# A helical minibinder against a Pseudomonas deaminase

The target is reactive intermediate/imine deaminase from Pseudomonas.

Target sequence: MKKSTWVLSLCASLTAFAAVADSHQPVEILNFSQNDTYPFSSAARVGNLLFMSGQLGVVPGQNGLVPGGIEAETRQVMANIKRTTEASGFQMNNIVKCTAFLADMAEFAAFNAQYRTAFSKPFPARSTVAVKGLALDARVEVECIAAR

Starting binder sequence: SNVDRIYLVGRIKTEIKDVQYSMERTRMAMEGQKAEYRRLKKLMDDPEEEKEMREFANGIMRLLKALLRLLEKKERALQAALRAAQ

Every structure and every effect on binding described here comes from computation, not from experiment.

## Along the binder's first helix

The first step changes the binder's Arg11 to Glu, Asp18 to Asn and Leu40 to Val, a combination predicted to be severely damaging. On the target, Arg11 originally hydrogen-bonds to the Glu86 backbone, Asp18 forms salt bridges with Arg45 and Arg148, and Leu40 rests against Met1, Trp6, Ser9 and Leu10. The variant cannot be placed reliably, and the charge changes cannot be separated from the loss of bulk. The starting design remains the running best.

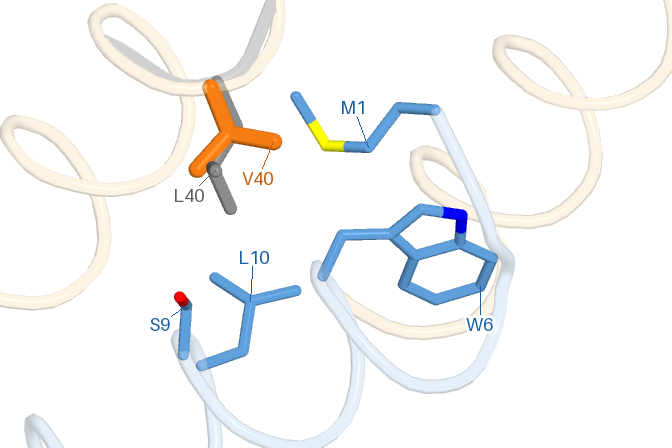
Leu40 to Val, laid onto the earlier pose near target Met1, Trp6, Ser9 and Leu10, with the old side chain gray, the new one orange and target residues blue. Throughout, dashed lines are the polar contacts of just the one model drawn; the discussion ignores those that don't recur across predictions.

Changing binder Met28 to Val is predicted to be tolerated. Methionine lies against the target's Phe17, whereas the shorter valine makes no lasting contact, so this interaction seems to contribute little. The change is not kept.

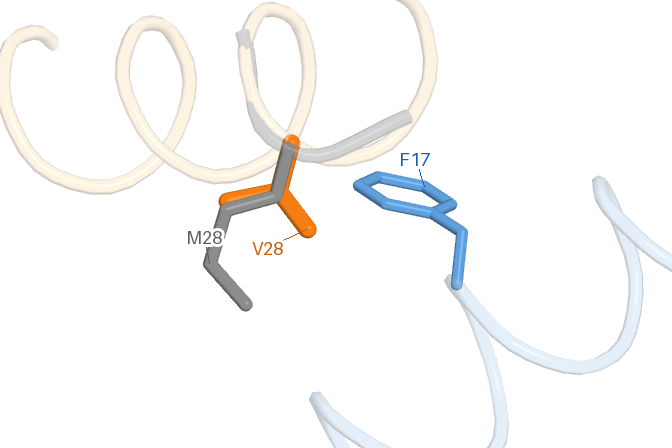
Met28 to Val beside target Phe17.

The next step changes binder Asn2 to Ser, Ile6 to Val and Arg25 to Glu, and predicted binding is reduced. Beforehand, Asn2 grazes the target's Gln34, Ile6 meets its Phe32 and Gln34, and Arg25 lies over its Phe17 and Ala21. A smaller hydrophobic group or a reversed charge could each matter, but the variant's position is uncertain and no change is isolated. All are dropped.

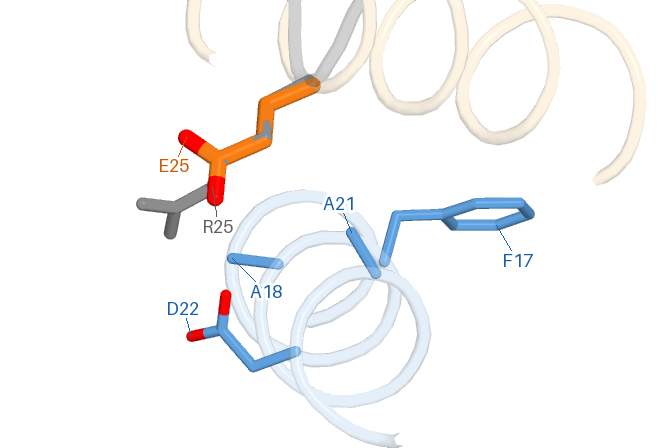
Arg25 to Glu near target Phe17, Ala18, Ala21 and Asp22.

Binder Asp18 to Glu is expected to hurt. Aspartate pairs with the target's Arg45 and Arg148, and glutamate offers the same charge on a longer arm. No dependable pose emerges, but the result suggests that the carboxylate's placement matters. Asp18 stays.

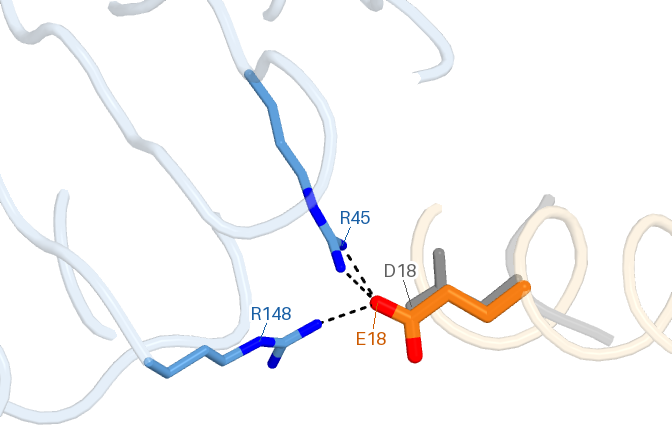
Asp18 to Glu beside target Arg45 and Arg148.

## Around the target's N-terminal helix

Predicted affinity decreases when Met53, in the binder's second helix, becomes Ala. Methionine presses against the target's Trp6, which a lone methyl group would struggle to reach. Lost packing is plausible, though the variant has no reliable pose to confirm it. Met53 is retained.

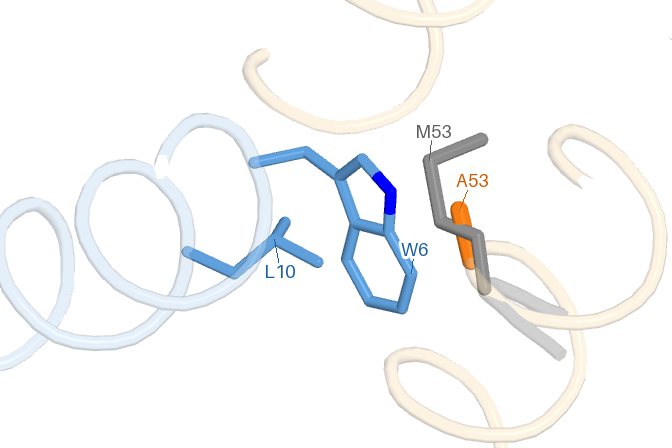
Met53 to Ala near target Trp6 and Leu10.

Ala29 to Met, in the binder's first helix, is predicted to be advantageous. Alanine touches the target's Phe17, while methionine reaches its Leu14 and Ala18, probably covering more nonpolar surface.

The neighbors adjust too. Binder Arg25 and Met28 leave target Phe17, the former for a salt bridge with target Asp22 and the latter for target Ala21. A hydrogen bond to target Ser13 passes from binder Gln33 to the backbone of binder Gly32. This design becomes the running best.

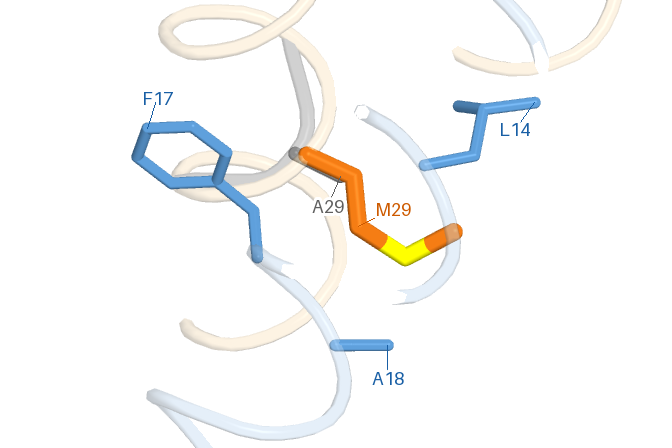
Ala29 to Met among target Leu14, Phe17 and Ala18.

## The target's strands and helical face

With binder Lys17 changed to Arg, predicted binding is essentially unchanged. Lysine only brushes the target's Glu28, and arginine settles against it more fully, apparently to little effect. The running best keeps lysine.

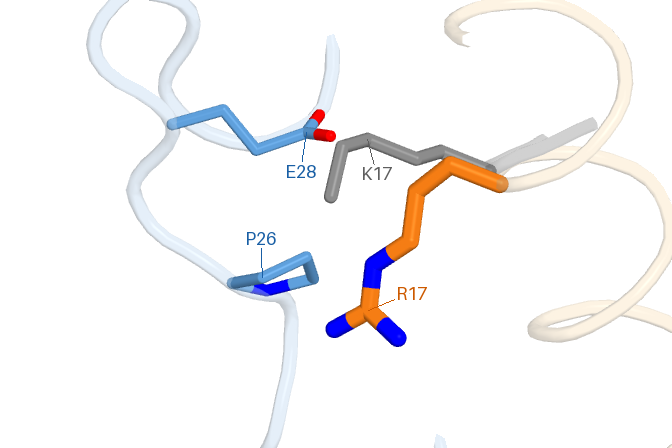
Lys17 to Arg near target Pro26 and Glu28.

A step combining binder Ile6 to Gln, Leu40 to Ala and Leu64 to Pro is predicted to be very harmful. In the running best, Ile6 contacts target Phe32 and Gln34, Leu40 covers the patch around target Trp6, and Leu64 skims target Leu14. The changes remove hydrophobic surface and put proline, which lacks a backbone NH, into a helix. Any of them might be responsible, and the variant cannot be positioned with confidence. None is kept.

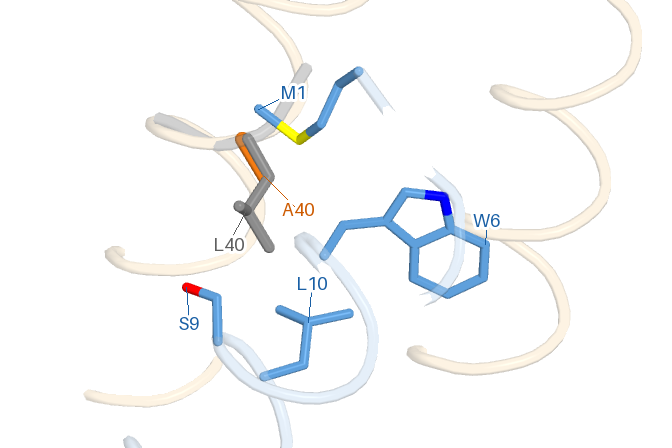
Leu40 to Ala near target Met1, Trp6, Ser9 and Leu10.

Binder Met53 to Trp is expected to hurt badly. The flexible methionine fits against the target's Trp6, where a rigid indole may be too bulky, although no trustworthy pose shows a clash. Since alanine also fares poorly, the site appears to prefer an intermediate size. Methionine stays.

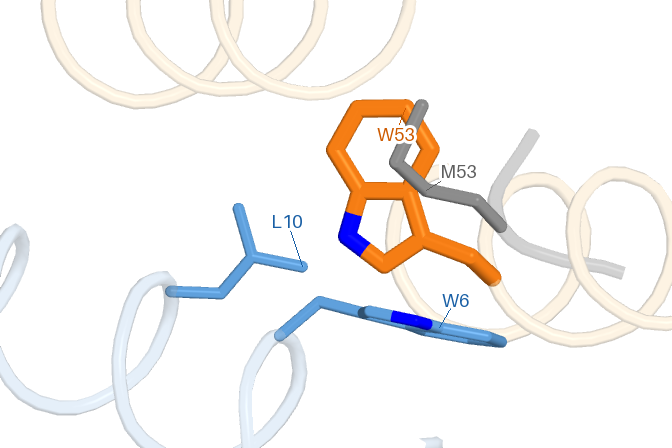
Met53 to Trp near target Trp6 and Leu10.

Predicted affinity increases when binder Gln33 becomes Phe. Glutamine hydrogen-bonds to the backbone of target Leu10 and touches target Leu14, while the aromatic ring lies against both leucines. Binder Met53 also gains contact with target Leu10, though binder Gly32 loses its bond to target Ser13 and binder Ile60 leaves target Leu14. Burying leucine side chains seems worth more here than the hydrogen bonds given up. Phe33 joins the running best.

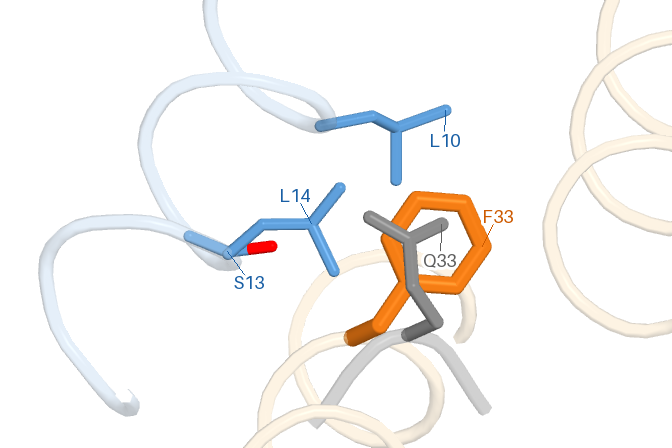
Gln33 to Phe beside target Leu10, Ser13 and Leu14.

## Near the target's Glu28 and Arg45

In this new background, binder Lys17 to Arg is predicted to be harmless. Lysine already rests against the target's Glu28, and arginine adds a salt bridge to it. That brings no clear gain, perhaps because pairing charges costs them some of their hydration. The change is not adopted.

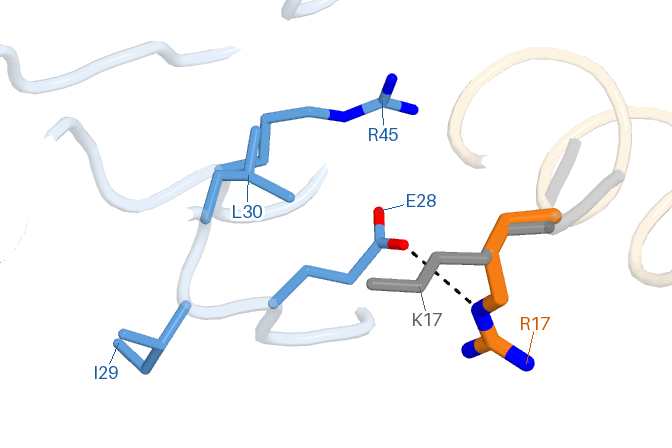
Lys17 to Arg near target Glu28, Ile29, Leu30 and Arg45.

Binder Asp18 to Asn, now made alone, is predicted to be damaging. The salt bridges with target Arg45 and Arg148 give way to a hydrogen bond with Arg45. Asparagine preserves size without charge, and the earlier glutamate preserves charge without size, so the site appears to need both. Asp18 remains.

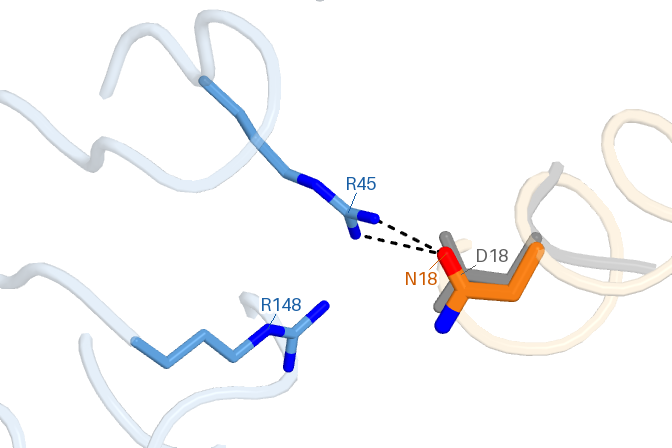
Asp18 to Asn beside target Arg45 and Arg148.

The following step changes binder Thr14 to Met, Lys17 to Arg and Pro47 to Glu, and predicted binding is improved. Threonine hydrogen-bonds to the target's Ala87 backbone and touches its Ser88. Methionine gives up that bond but spreads across target Glu28, Leu30, Arg45 and Ser88.

Arg17 forms a salt bridge with target Glu28, and binder Arg11 gains a hydrogen bond between its backbone and that of target Ala87. Neither residue at binder position 47 makes sustained contact. This step alone cannot apportion the credit, and all three changes enter the running best.

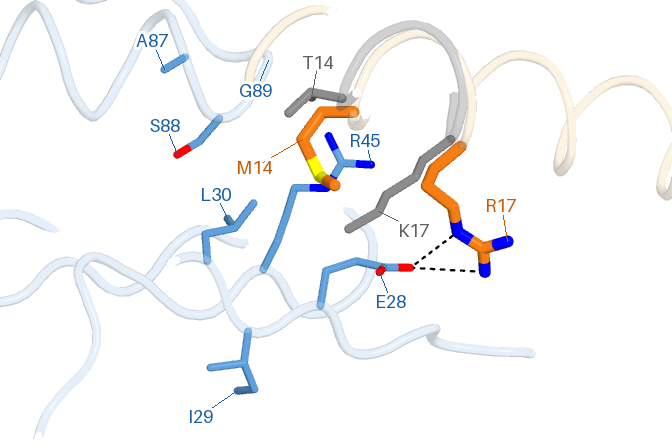
Thr14 to Met and Lys17 to Arg near target Glu28, Leu30, Arg45, Ala87 and Ser88.

## From the target's Met1 to Ala18

Binder Glu52 to Gln leaves predicted binding about the same. Both side chains lean on the target's Trp6, suggesting that the contact depends on their shared shape more than on charge. Glu52 is kept.

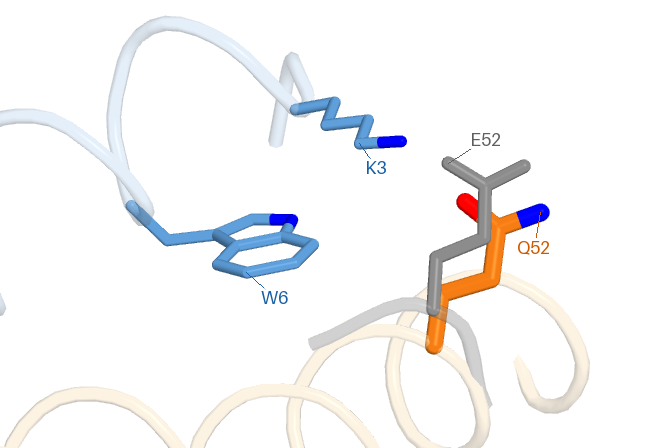
Glu52 to Gln near target Lys3 and Trp6.

Returning binder Met29 to Ala sharply decreases predicted affinity. Methionine's packing against target Leu14 and Ala18 shrinks to glancing contact with Leu14 and Phe17. Binder Arg25 also loses its packing against target Ala18 and Asp22, and binder Met28 leaves target Val20. Met29 appears to seat this whole stretch of helix, and it stays.

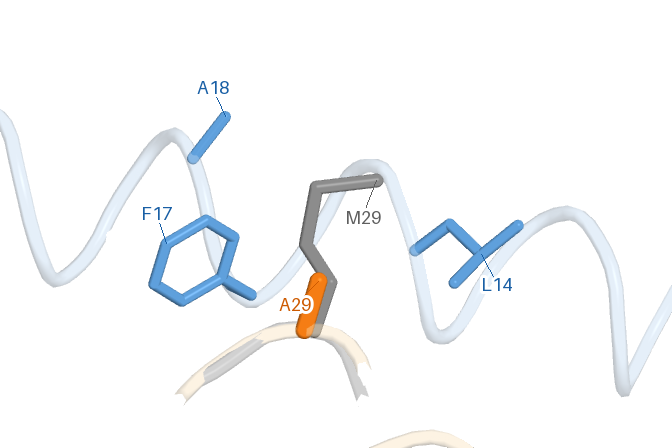
Met29 to Ala among target Leu14, Phe17 and Ala18.

Leu43 to Gln in the binder is predicted to be tolerated. Either residue touches the target's Met1, so this contact at the chain's end apparently does not require a hydrophobic partner. The running best retains leucine.

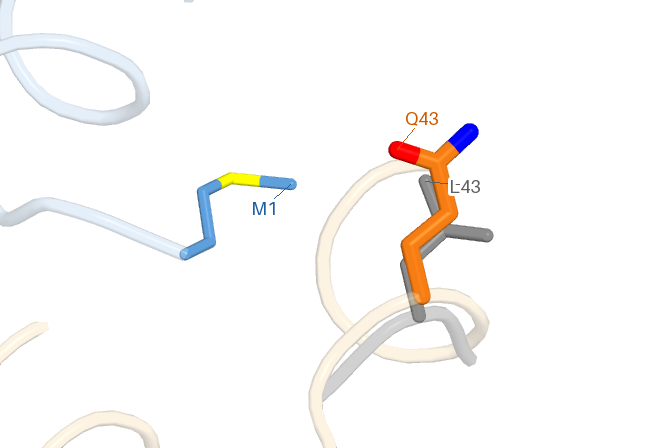
Leu43 to Gln beside target Met1.

Predicted binding is similarly unchanged by binder Glu36 to Val. Glutamate hydrogen-bonds to the target's Ser9 and touches its Leu10 and Ser13, while valine simply packs against the same residues. The hydrogen bond seems dispensable, or is offset by nonpolar contact. Valine is not carried forward.

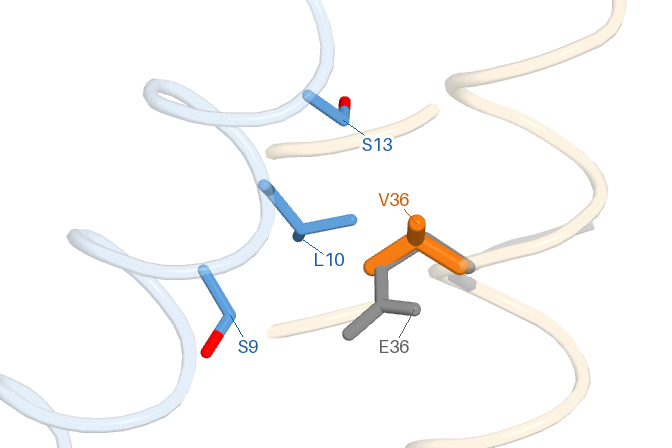
Glu36 to Val near target Ser9, Leu10 and Ser13.

## Beside the target's Ser88 and Leu14

Changing binder Met14 back to Thr is expected to hurt. Threonine recovers its hydrogen bond to the target's Ala87 backbone and still touches Ser88, but no longer reaches target Glu28, Leu30 or Arg45. Binder Arg11 loses its backbone bond to target Ala87, while binder Arg17 gains packing against target Glu28. Because Arg17 and Glu47 remain, this step isolates a benefit from Met14, probably its broader coverage. Methionine is retained.

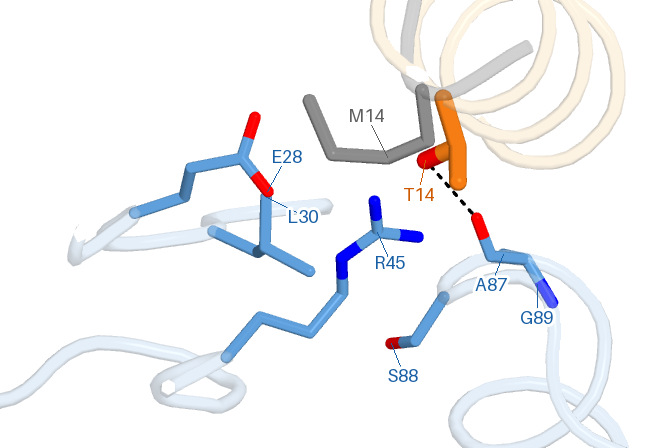
Met14 to Thr near target Glu28, Leu30, Arg45, Ala87 and Ser88.

Binder Leu64 to Ala is predicted to be highly damaging. Leucine makes only marginal contact with target Leu14 and alanine has no stable contact, a difference too small to explain the result. Elsewhere, binder Arg25 loses packing against target Ala18 and Asp22, and binder Phe56 leaves target Cys11. Leu64 may support the arrangement of the binder's helices, which would also fit the poor result of the step containing Pro64. Leucine stays.

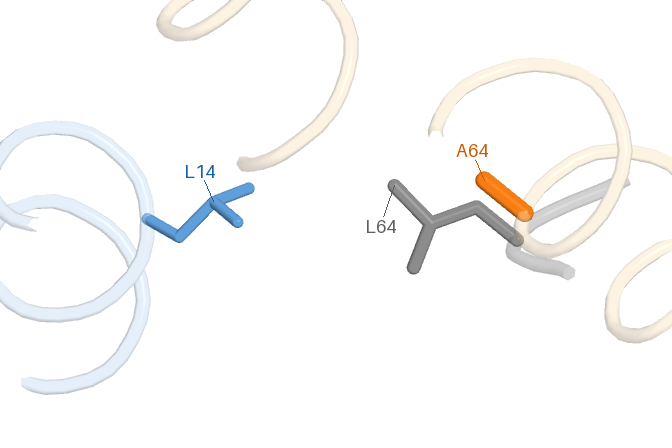
Leu64 to Ala near target Leu14.

## The whole interface

The best design overall carries Thr14 to Met, Lys17 to Arg, Ala29 to Met, Gln33 to Phe and Pro47 to Glu. Its predicted binding is greatly improved over the start, and its interface is modelled with confidence.

Final binder sequence: SNVDRIYLVGRIKMEIRDVQYSMERTRMMMEGFKAEYRRLKKLMDDEEEEKEMREFANGIMRLLKALLRLLEKKERALQAALRAAQ

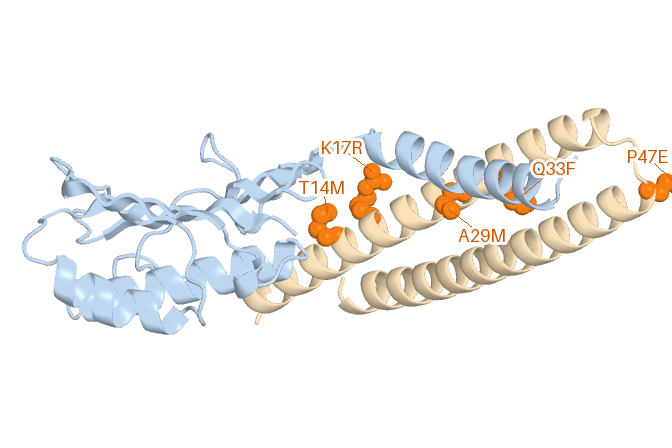
The final complex, with the target pale blue, the binder pale orange and side chains that differ from the start as orange spheres.

The predictions favor generous hydrophobic coverage of the target's N-terminal helix: binder Met29 against Leu14 and Ala18, Phe33 against Leu10 and Leu14, and a flexible, medium-sized Met53 against Trp6 and Leu10. Binder Leu40 also covers this helix, though it is never tested alone. Across the target's Glu28, Leu30, Arg45 and Ser88, they favor a long nonpolar side chain at binder position 14. Facing the target's Arg45 and Arg148, they favor the short, charged Asp18.

Binder positions 17, 28, 36, 43 and 52 accept the alternatives tried with little predicted effect. The predictions argue against lengthening or neutralizing binder Asp18, shortening Met14 or Met29, making Met53 much smaller or larger, and trimming Leu64, however slight its contact with the target.